# Editing an antibody against a DUF4367 protein

The starting design is an antibody Fv that sits across the strands of a DUF4367 domain-containing protein from a Candidatus Aenigmatarchaeota archaeon. Every structure and outcome here comes from prediction rather than measurement.

Target: MYYRINKLCGREDYSVKFNGKIDSKIVNKILEVLKDFEVKSKSSDSIWLQKGDKRIFVFFYGEILFTNFTKDEVTSIVNSIVG

Starting design: VH: QVQLQQSGAELVKPGASVKLSCKASGYTFTLFPFYWVKQRPGQGLEWIGEIIQKYGMTNFNEKFKSKATLTVDKSSSTAYMQLSSLTSEDSAVYYCTRGNSQFYWGQGTLVTVSA VL: DIQMTQSPASLSVSVGETVTITCRASENVEKNLAWYQQKQGKSPQLLVYAADKLGDGVPSRFSGSGSGTQYSLKINSLQSEDFGSYYCQHYWGKLNTFGGGTKLEIK

This is the structural model for those sequences.
């Protein structure tokens, strides 16, 4: 699965766009990789994960938003999910 | 069926602000981002920015970062764009669109900035 | 971010001809590219998404192709209702940038 990391207007905010939907298999891998994050909400279209001021929003249409992360942290997490 | 219904035409004076609305129906409002697009008379399409409304995150074309403010009202399934410090360069049709693979467009809102 | 170059800027053709419009992206957009038709005084209408998939209700004389940085919209057997402006757009980068547009006029 291909992806692109895009730096957003915020200081430490990123959008990761995927070439495809984030299906249940990928969601399970995300939850495994990010098991130290709290699941703040979970719905039919997205998941909100949080640890302190770090927030991750997983949209099943194929995008993950990261707030208060460095690019290196985002890259490491995404590689663990898809790698 | 997906519909994006935009607010009516605006005639405003230079230096004022205007707030445009886009009401969504026919799908779950939080499922896709909203995009805003500018088109001056006889010119091409310019992508202004987006709001990821479920979590209130925004992203802008740098050209519009200080011009436009994007908000939502989840309870009414409505997206808003406020344009500030209007000049004649802001006279245009403004469209809202639903992003991702099946792009749907509102009918556009004409903004005319005239002294 | 990713830049889009659309060509030609305008094109003068006759009904029944075949037209090809191109877009070049400054980097690979992984087929995250759409084509729109805009008739005078109307909002843009989706023709093609994902580089080569027709939107609902779009006539089969329209087709999209390409991959990587090079994408094309083809209109076979041009009809009188096809005159207007055409835009490409990628949705892969930080921005969702439009190409500069192609004005399709009657010869």
């Amino acid at each position: 699965m291909y992806y692109r990391i895009n730096k957003l207007c915020g200081r430490e905010d990123y959008s990761v766009k995927f070439n495809g939907k984030i299906d249940s298999k990928i969601v399970n891998k995300i939850l495994e990789v990010l098991k130290d994050f709290e699941v703040k909400s979970k719905s039919s279209d997205s998941i909100w994960l949080q640890k302190g001021d770090k927030r991750i929003f997983v949209f099943f249409y194929g995008e993950i938003l990261f707030t208060n992360f460095t690019k290196d942290e985002v890259t490491s997490i995404v590689n663990s999910i898809v790698g | 069926q997906v519909q994006l219904q935009q607010s009516g035409a605006e005639l405003v004076k230079p230096g004022a602000s205007v707030k445009l609305s886009c009401k969504a129906s026919g799908y779950t409002f939080t499922l896709f981002p909203f995009y805003w697009v500018k088109q001056r008379p006889g010119q091409g399409l310019e992508w202004i920015g987006e709001i990821i409304q479920k979590y209130g995150m925004t992203n802008f074309n740098e050209k519009f970062k200080s011009k436009a403010t994007l908000t939502v009202d989840k309870s009414s399934s409505t997206a808003y764009m406020q344009l500030s410090s209007l000049t004649s360069e802001d006279s245009a049709v403004y469209y809202c669109t639903r992003g991702n693979s099946q792009f749907y467009w509102g009918q556009g809102t004409l903004v005319t900035v005239s002294a | 971010d990713i830049q889009m170059t659309q060509s030609p800027a305008s094109l003068s053709v006759s009904v029944g001809e075949t037209v090809t419009i191109t877009c070049r992206a400054s980097e690979n957009v992984e087929k995250n590219l759409a084509w729109y038709q805009q008739k005078q005084g109307k909002s843009p209408q989706l023709l093609v998404y994902a580089a080569d998939k027709l939107g609902d209700g779009v006539p089969s004389r329209f087709s999209g192709s390409g991959s990587g940085t090079q994408y094309s919209l083809k209109i076979n057997s041009l009809q009188s209702e096809d005159f207007g402006s055409y835009y490409c757009q990628h949705y892969w980068g930080k921005l969702n940038t439009f190409g500069g547009g192609t004005k399709l006029e009657i010869k």

Numbering runs sequentially along each chain, and antibody residues are marked heavy or light. In CDR-H2, heavy I52, Y55 and M57 cover a hydrophobic patch formed by target W48, F57, F59 and L65. In CDR-L3, the backbone of light residues 91–94 hydrogen-bonds to target N6 and K17. Each mutant is compared with the parent, the best design so far.

1. Is predicted binding diminished in the mutant with heavy L31R and N100D plus light E27R and G93D? Result: Yes, greatly. No reliable pose emerges. Light E27 forms a salt bridge with target R4 in the parent, so arginine there may be repelled, though any of the four edits could contribute.

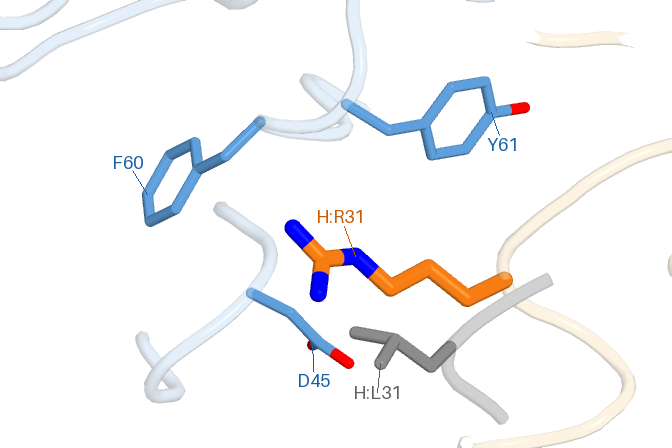
Heavy L31R near target D45 and Y61, with the old side chain gray, the new one orange and target residues blue. Each close-up shows one of several predicted models, with close polar atoms joined by dashes; the text follows the consensus of the predictions, so the two can differ.

2. Might heavy L31I and M57L with light G93S and N96Y be expected to bind more poorly? Result: Yes, far poorer binding is expected. The mutant cannot be placed with confidence. One possible cause is that bulky tyrosine disrupts the hydrogen bond from light N96 to target K17.

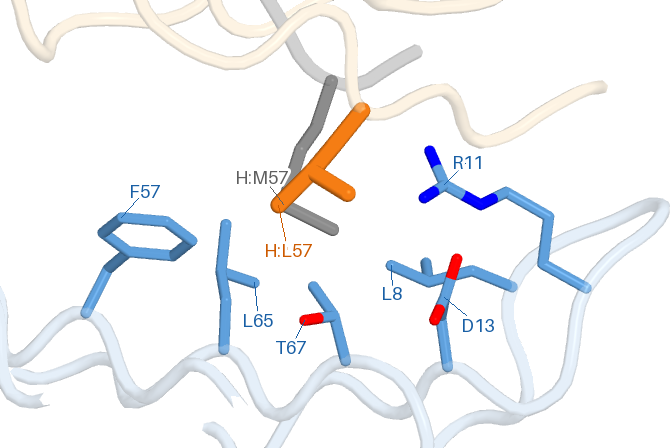
Heavy M57L among target F57, L65 and T67.

3. Does heavy L31P compromise recognition of the target? Result: Yes, predicted recognition suffers badly. Heavy L31 rests against target D45, and this edit alone leaves the pose uncertain. Proline restricts the backbone and removes its amide hydrogen, which may distort CDR-H1.

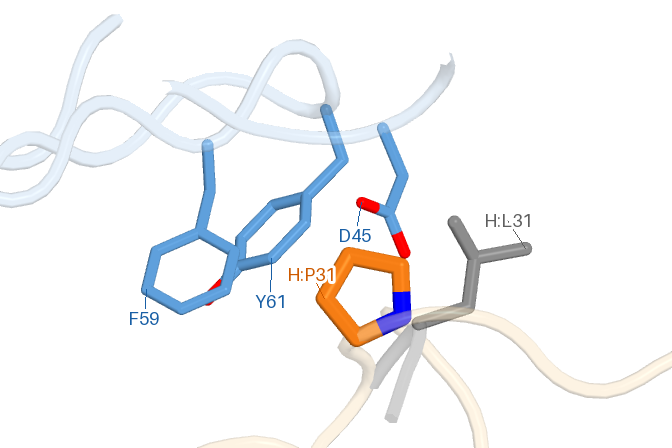
Heavy L31P laid onto the parent's pose, near target D45, F59 and Y61.

4. Suppose heavy N100L and light W92S and G93N were present. Would this be a poorer binder? Result: Yes, a far poorer one is predicted. The parent's light W92 touches target Y2, Y3, R4, K17, F18 and N19. Serine cannot cover that surface, which plausibly contributes to the lack of a convincing pose.

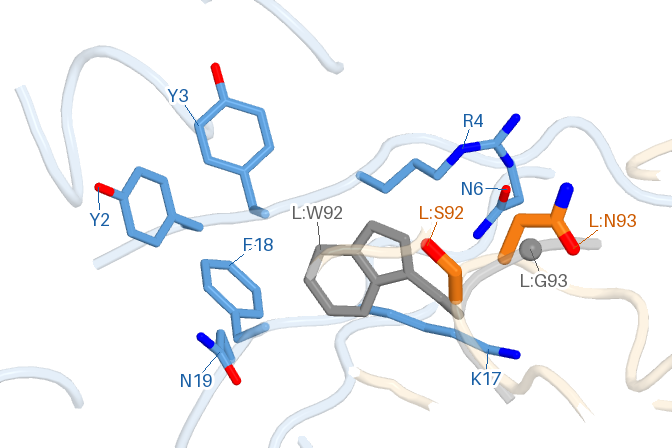
Light W92S and G93N laid onto the parent's pose, near target R4, N6 and K17.

5. Would ordering heavy P33L and M57P with light E30Y and G93N give me a better binder? Result: No, the prediction is much worse. Its placement is unresolved. Proline may disturb CDR-H2 where heavy M57 meets target F57, L65 and T67, but that edit is not isolated.

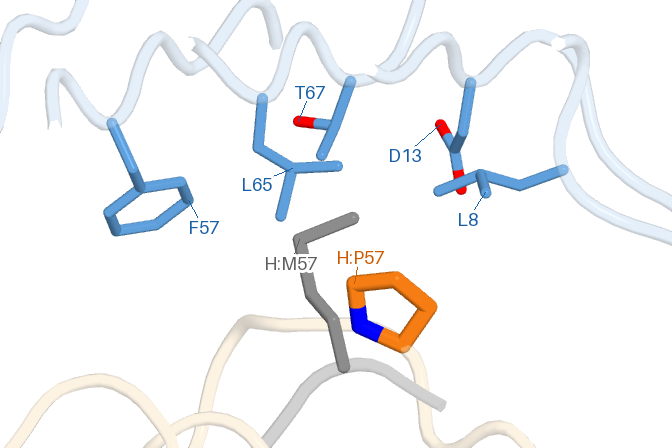
Heavy M57P beside target F57, L65 and T67.

6. What do heavy I52G and M57R with light Y91R and N96S do to affinity? Result: They sharply reduce predicted affinity. There is no dependable pose to inspect. Glycine removes the heavy I52 side chain that meets target F59 and L65, while arginine brings charge to the same greasy patch. Both are probably costly.

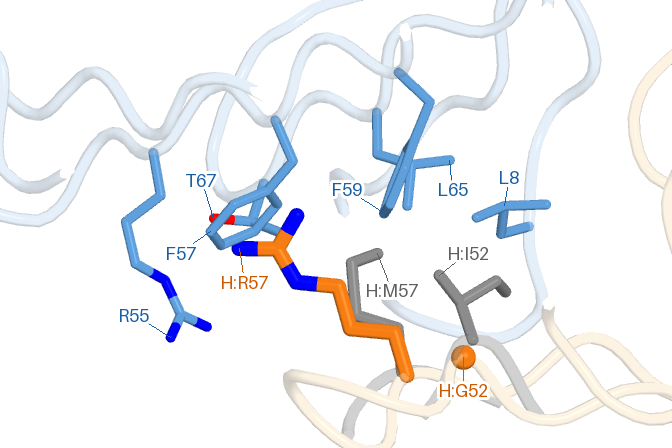
Heavy I52G and M57R laid onto the parent's pose, near target F57, F59 and L65.

7. Is predicted binding diminished in the heavy N100V mutant? Result: No, it is enhanced. Both side chains lie against target Y61, and nonpolar valine may suit the aromatic ring better. This mutant becomes the parent.

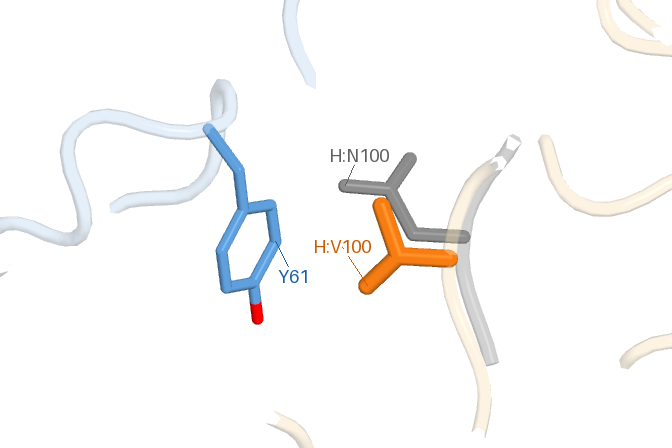
Heavy N100V beside target Y61.

8. Might heavy F32S and Y55W with light K94R be expected to bind more poorly? Result: No, better binding is expected. Heavy W55 gives up tyrosine's contact with target F59 and hydrogen bond to target S46, and lies against target W48, R55 and F57. Light R94 keeps the backbone bond to target N6 and reaches target K7 and L8, while heavy S32 grazes the surface. The pose shifts, moving heavy L31 from target D45 to F59. Broader packing may explain the gain, and all three edits carry forward.

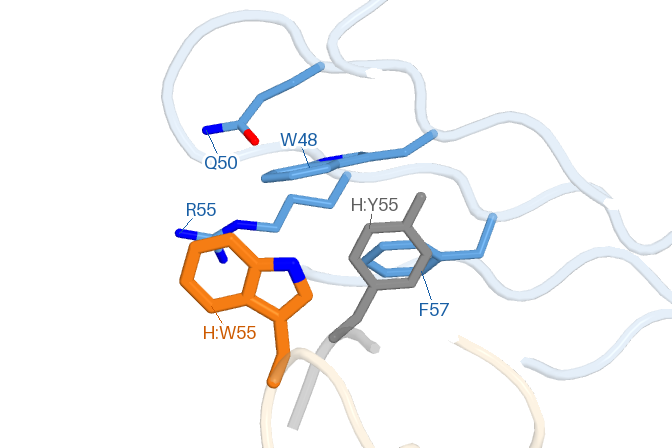
Heavy Y55W near target W48, R55 and F57, with the old binder laid onto the new pose.

9. Do heavy L31I, T58E and N59D with light G93P compromise recognition? Result: Yes, severely in the prediction. The mutant finds no clear pose. Proline cannot donate a backbone hydrogen bond and may upset the pairing of light G93 with target K17. Two new acids near target L8 could also hurt.

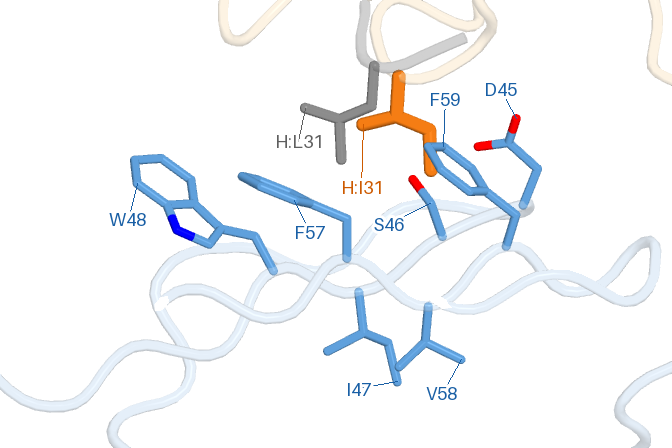
Heavy L31I laid onto the parent's pose, near target W48, F57 and F59.

10. Suppose heavy M57L were the only edit. Would this be a poorer binder? Result: Yes, a much poorer one is predicted. Methionine touches target L8, D13, L65 and T67, whereas leucine meets target W48 and F57 in a shifted pose. Heavy F60 also loses target C9. Branched leucine may fit this parent less easily than flexible methionine.

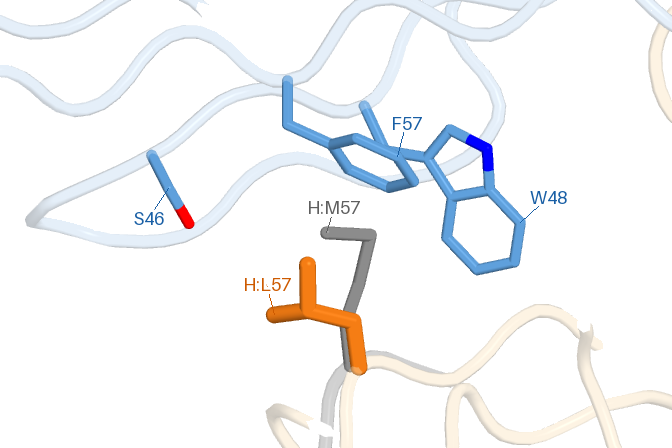
Heavy M57L near target W48 and F57, with the old binder laid onto the new pose.

11. Would ordering heavy F29R and P33D with light R94N give me a better binder? Result: No, a far worse one is expected. No trustworthy pose remains. Asparagine may be too short to replace light R94 against target K7 and L8, and two new charges may unsettle CDR-H1.

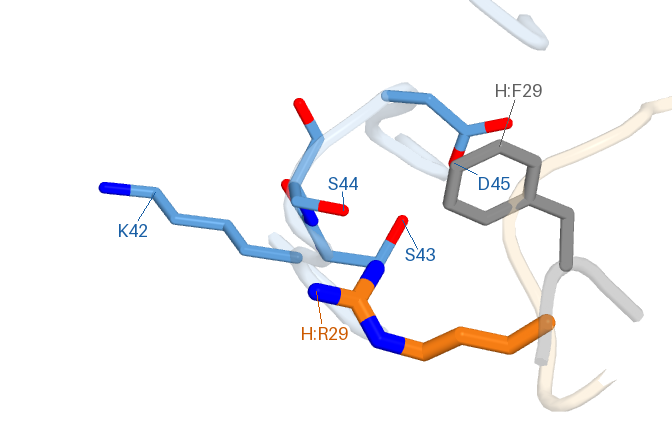
Heavy F29R laid onto the parent's pose, near target S43 and D45.

12. What do heavy W55F and M57R with light W92Q do to affinity? Result: Computed affinity falls steeply. The binding geometry becomes uncertain. Shrinking both tryptophans probably costs packing on two fronts, around target W48 and around target R4 and K17.

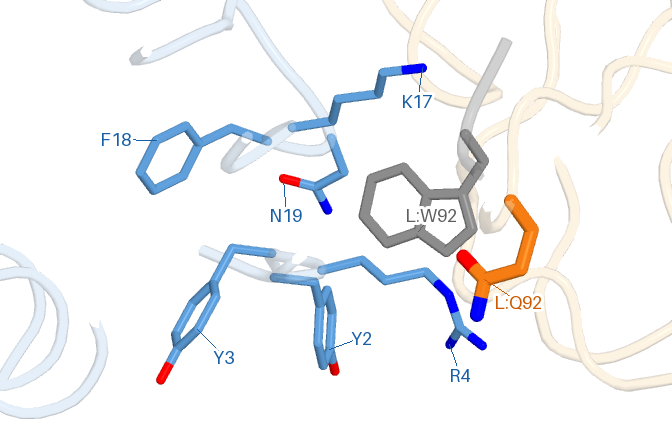
Light W92Q among target Y3, R4, K17 and N19.

13. Is predicted binding diminished with heavy M57L, T58I, V100N and S101L? Result: No, it is enhanced. Heavy L101 adds a contact with target Y61 that serine lacks, alongside the restored heavy N100. Heavy L57 touches target L8 and D13, heavy I58 brushes target C9, and heavy L31 gains target W48. Heavy M57L hurts on its own, so its effect seems to depend on the accompanying edits. All four pass into the new parent.

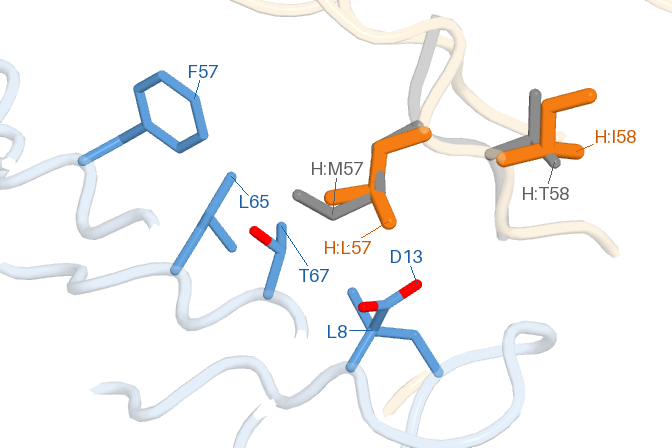
Heavy M57L and T58I near target L8, D13 and L65.

14. Might heavy S32Y, N59G and L101F with light Y91R be expected to bind more poorly? Result: Yes, far poorer binding is expected. Heavy Y32 gains a hydrogen bond to target D45, and heavy F101 adds target K21. However, heavy G59 hardly reaches target L8, heavy I52 leaves target L65, and heavy E50 approaches the like-charged target E63. These costs apparently outweigh the gains.

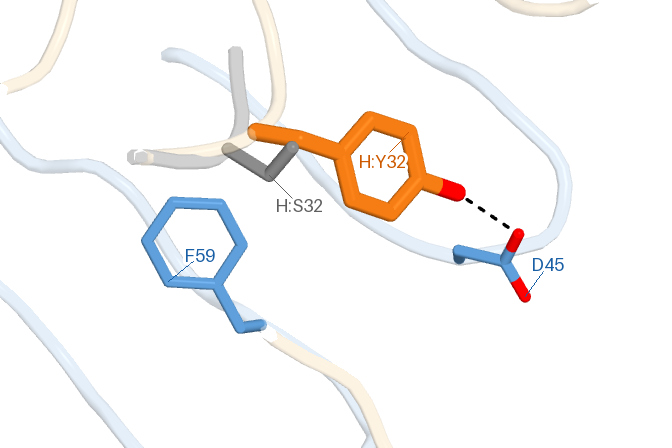
Heavy S32Y beside target D45 and F59.

15. Does light R94G compromise recognition? Result: Yes, predicted recognition is far weaker. Light R94 lies against target N6 and L8, and without it no pose is convincing. Glycine could still form the backbone bond to target N6, so lost packing or a floppier loop is the likelier cause.

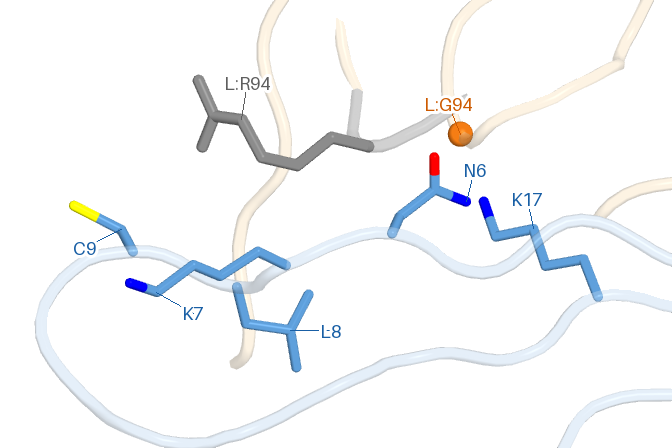
Light R94G near target N6, K7 and L8.

16. Would ordering heavy L101F with light E30V and Y91D give me a better binder? Result: No, a worse one is predicted. Heavy F101 makes no lasting contact with target Y61, and light V30 loses glutamate's hydrogen bond to target N19. Either loss could matter. Light D91 retains the backbone bond to target K17.

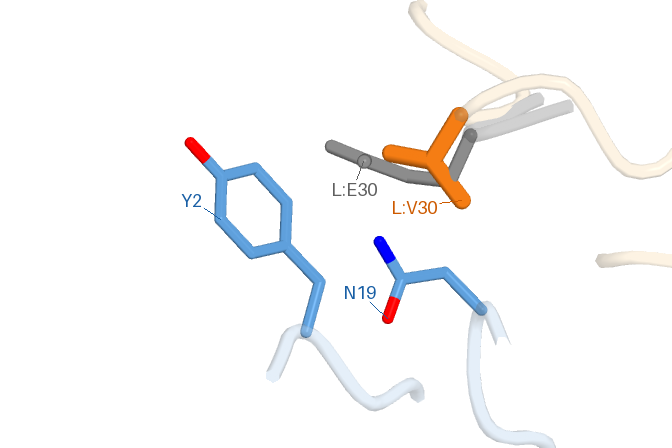
Light E30V beside target Y2 and N19.

The best design is mutant 13, which has a confidently modelled interface and is predicted to bind far better than the start. It carries heavy F32S, Y55W, M57L, T58I and S101L, plus light K94R.

Final design: VH: QVQLQQSGAELVKPGASVKLSCKASGYTFTLSPFYWVKQRPGQGLEWIGEIIQKWGLINFNEKFKSKATLTVDKSSSTAYMQLSSLTSEDSAVYYCTRGNLQFYWGQGTLVTVSA VL: DIQMTQSPASLSVSVGETVTITCRASENVEKNLAWYQQKQGKSPQLLVYAADKLGDGVPSRFSGSGSGTQYSLKINSLQSEDFGSYYCQHYWGRLNTFGGGTKLEIK

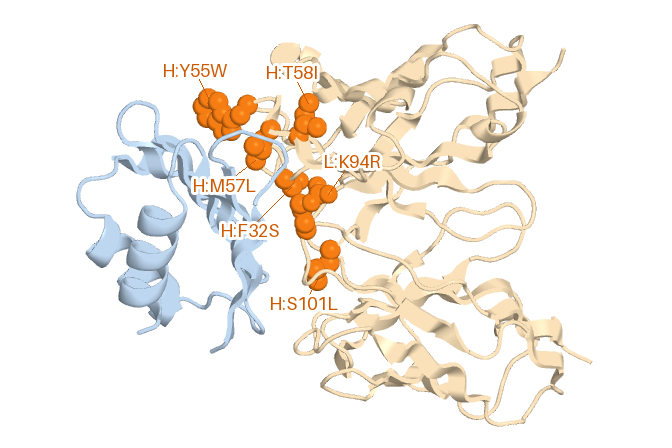
The final complex, with the target pale blue, the binder pale orange and side chains that differ from the start as orange spheres.

On the heavy chain, the predictions favor hydrophobic coverage: heavy L31 and W55 over target W48 and F57, heavy I52 on target L65, and a nonpolar side chain at heavy 100 or 101 against target Y61. Heavy 57 and N59 cover target L8, with leucine at heavy 57 favored only in one combination of edits.

On the light chain, they favor an intact CDR-L3 backbone along target N6 and K17, with broad light W92, small light G93 and a long side chain at light 94. Acidic light E27 and E30 supply partners for target R4 and N19.

The clearest things to avoid are proline at heavy 31, glycine at light 94 and heavy M57L alone. Replacing light W92 or G93, or putting arginine at heavy 57, also looks unfavorable, although that evidence comes only from combined edits.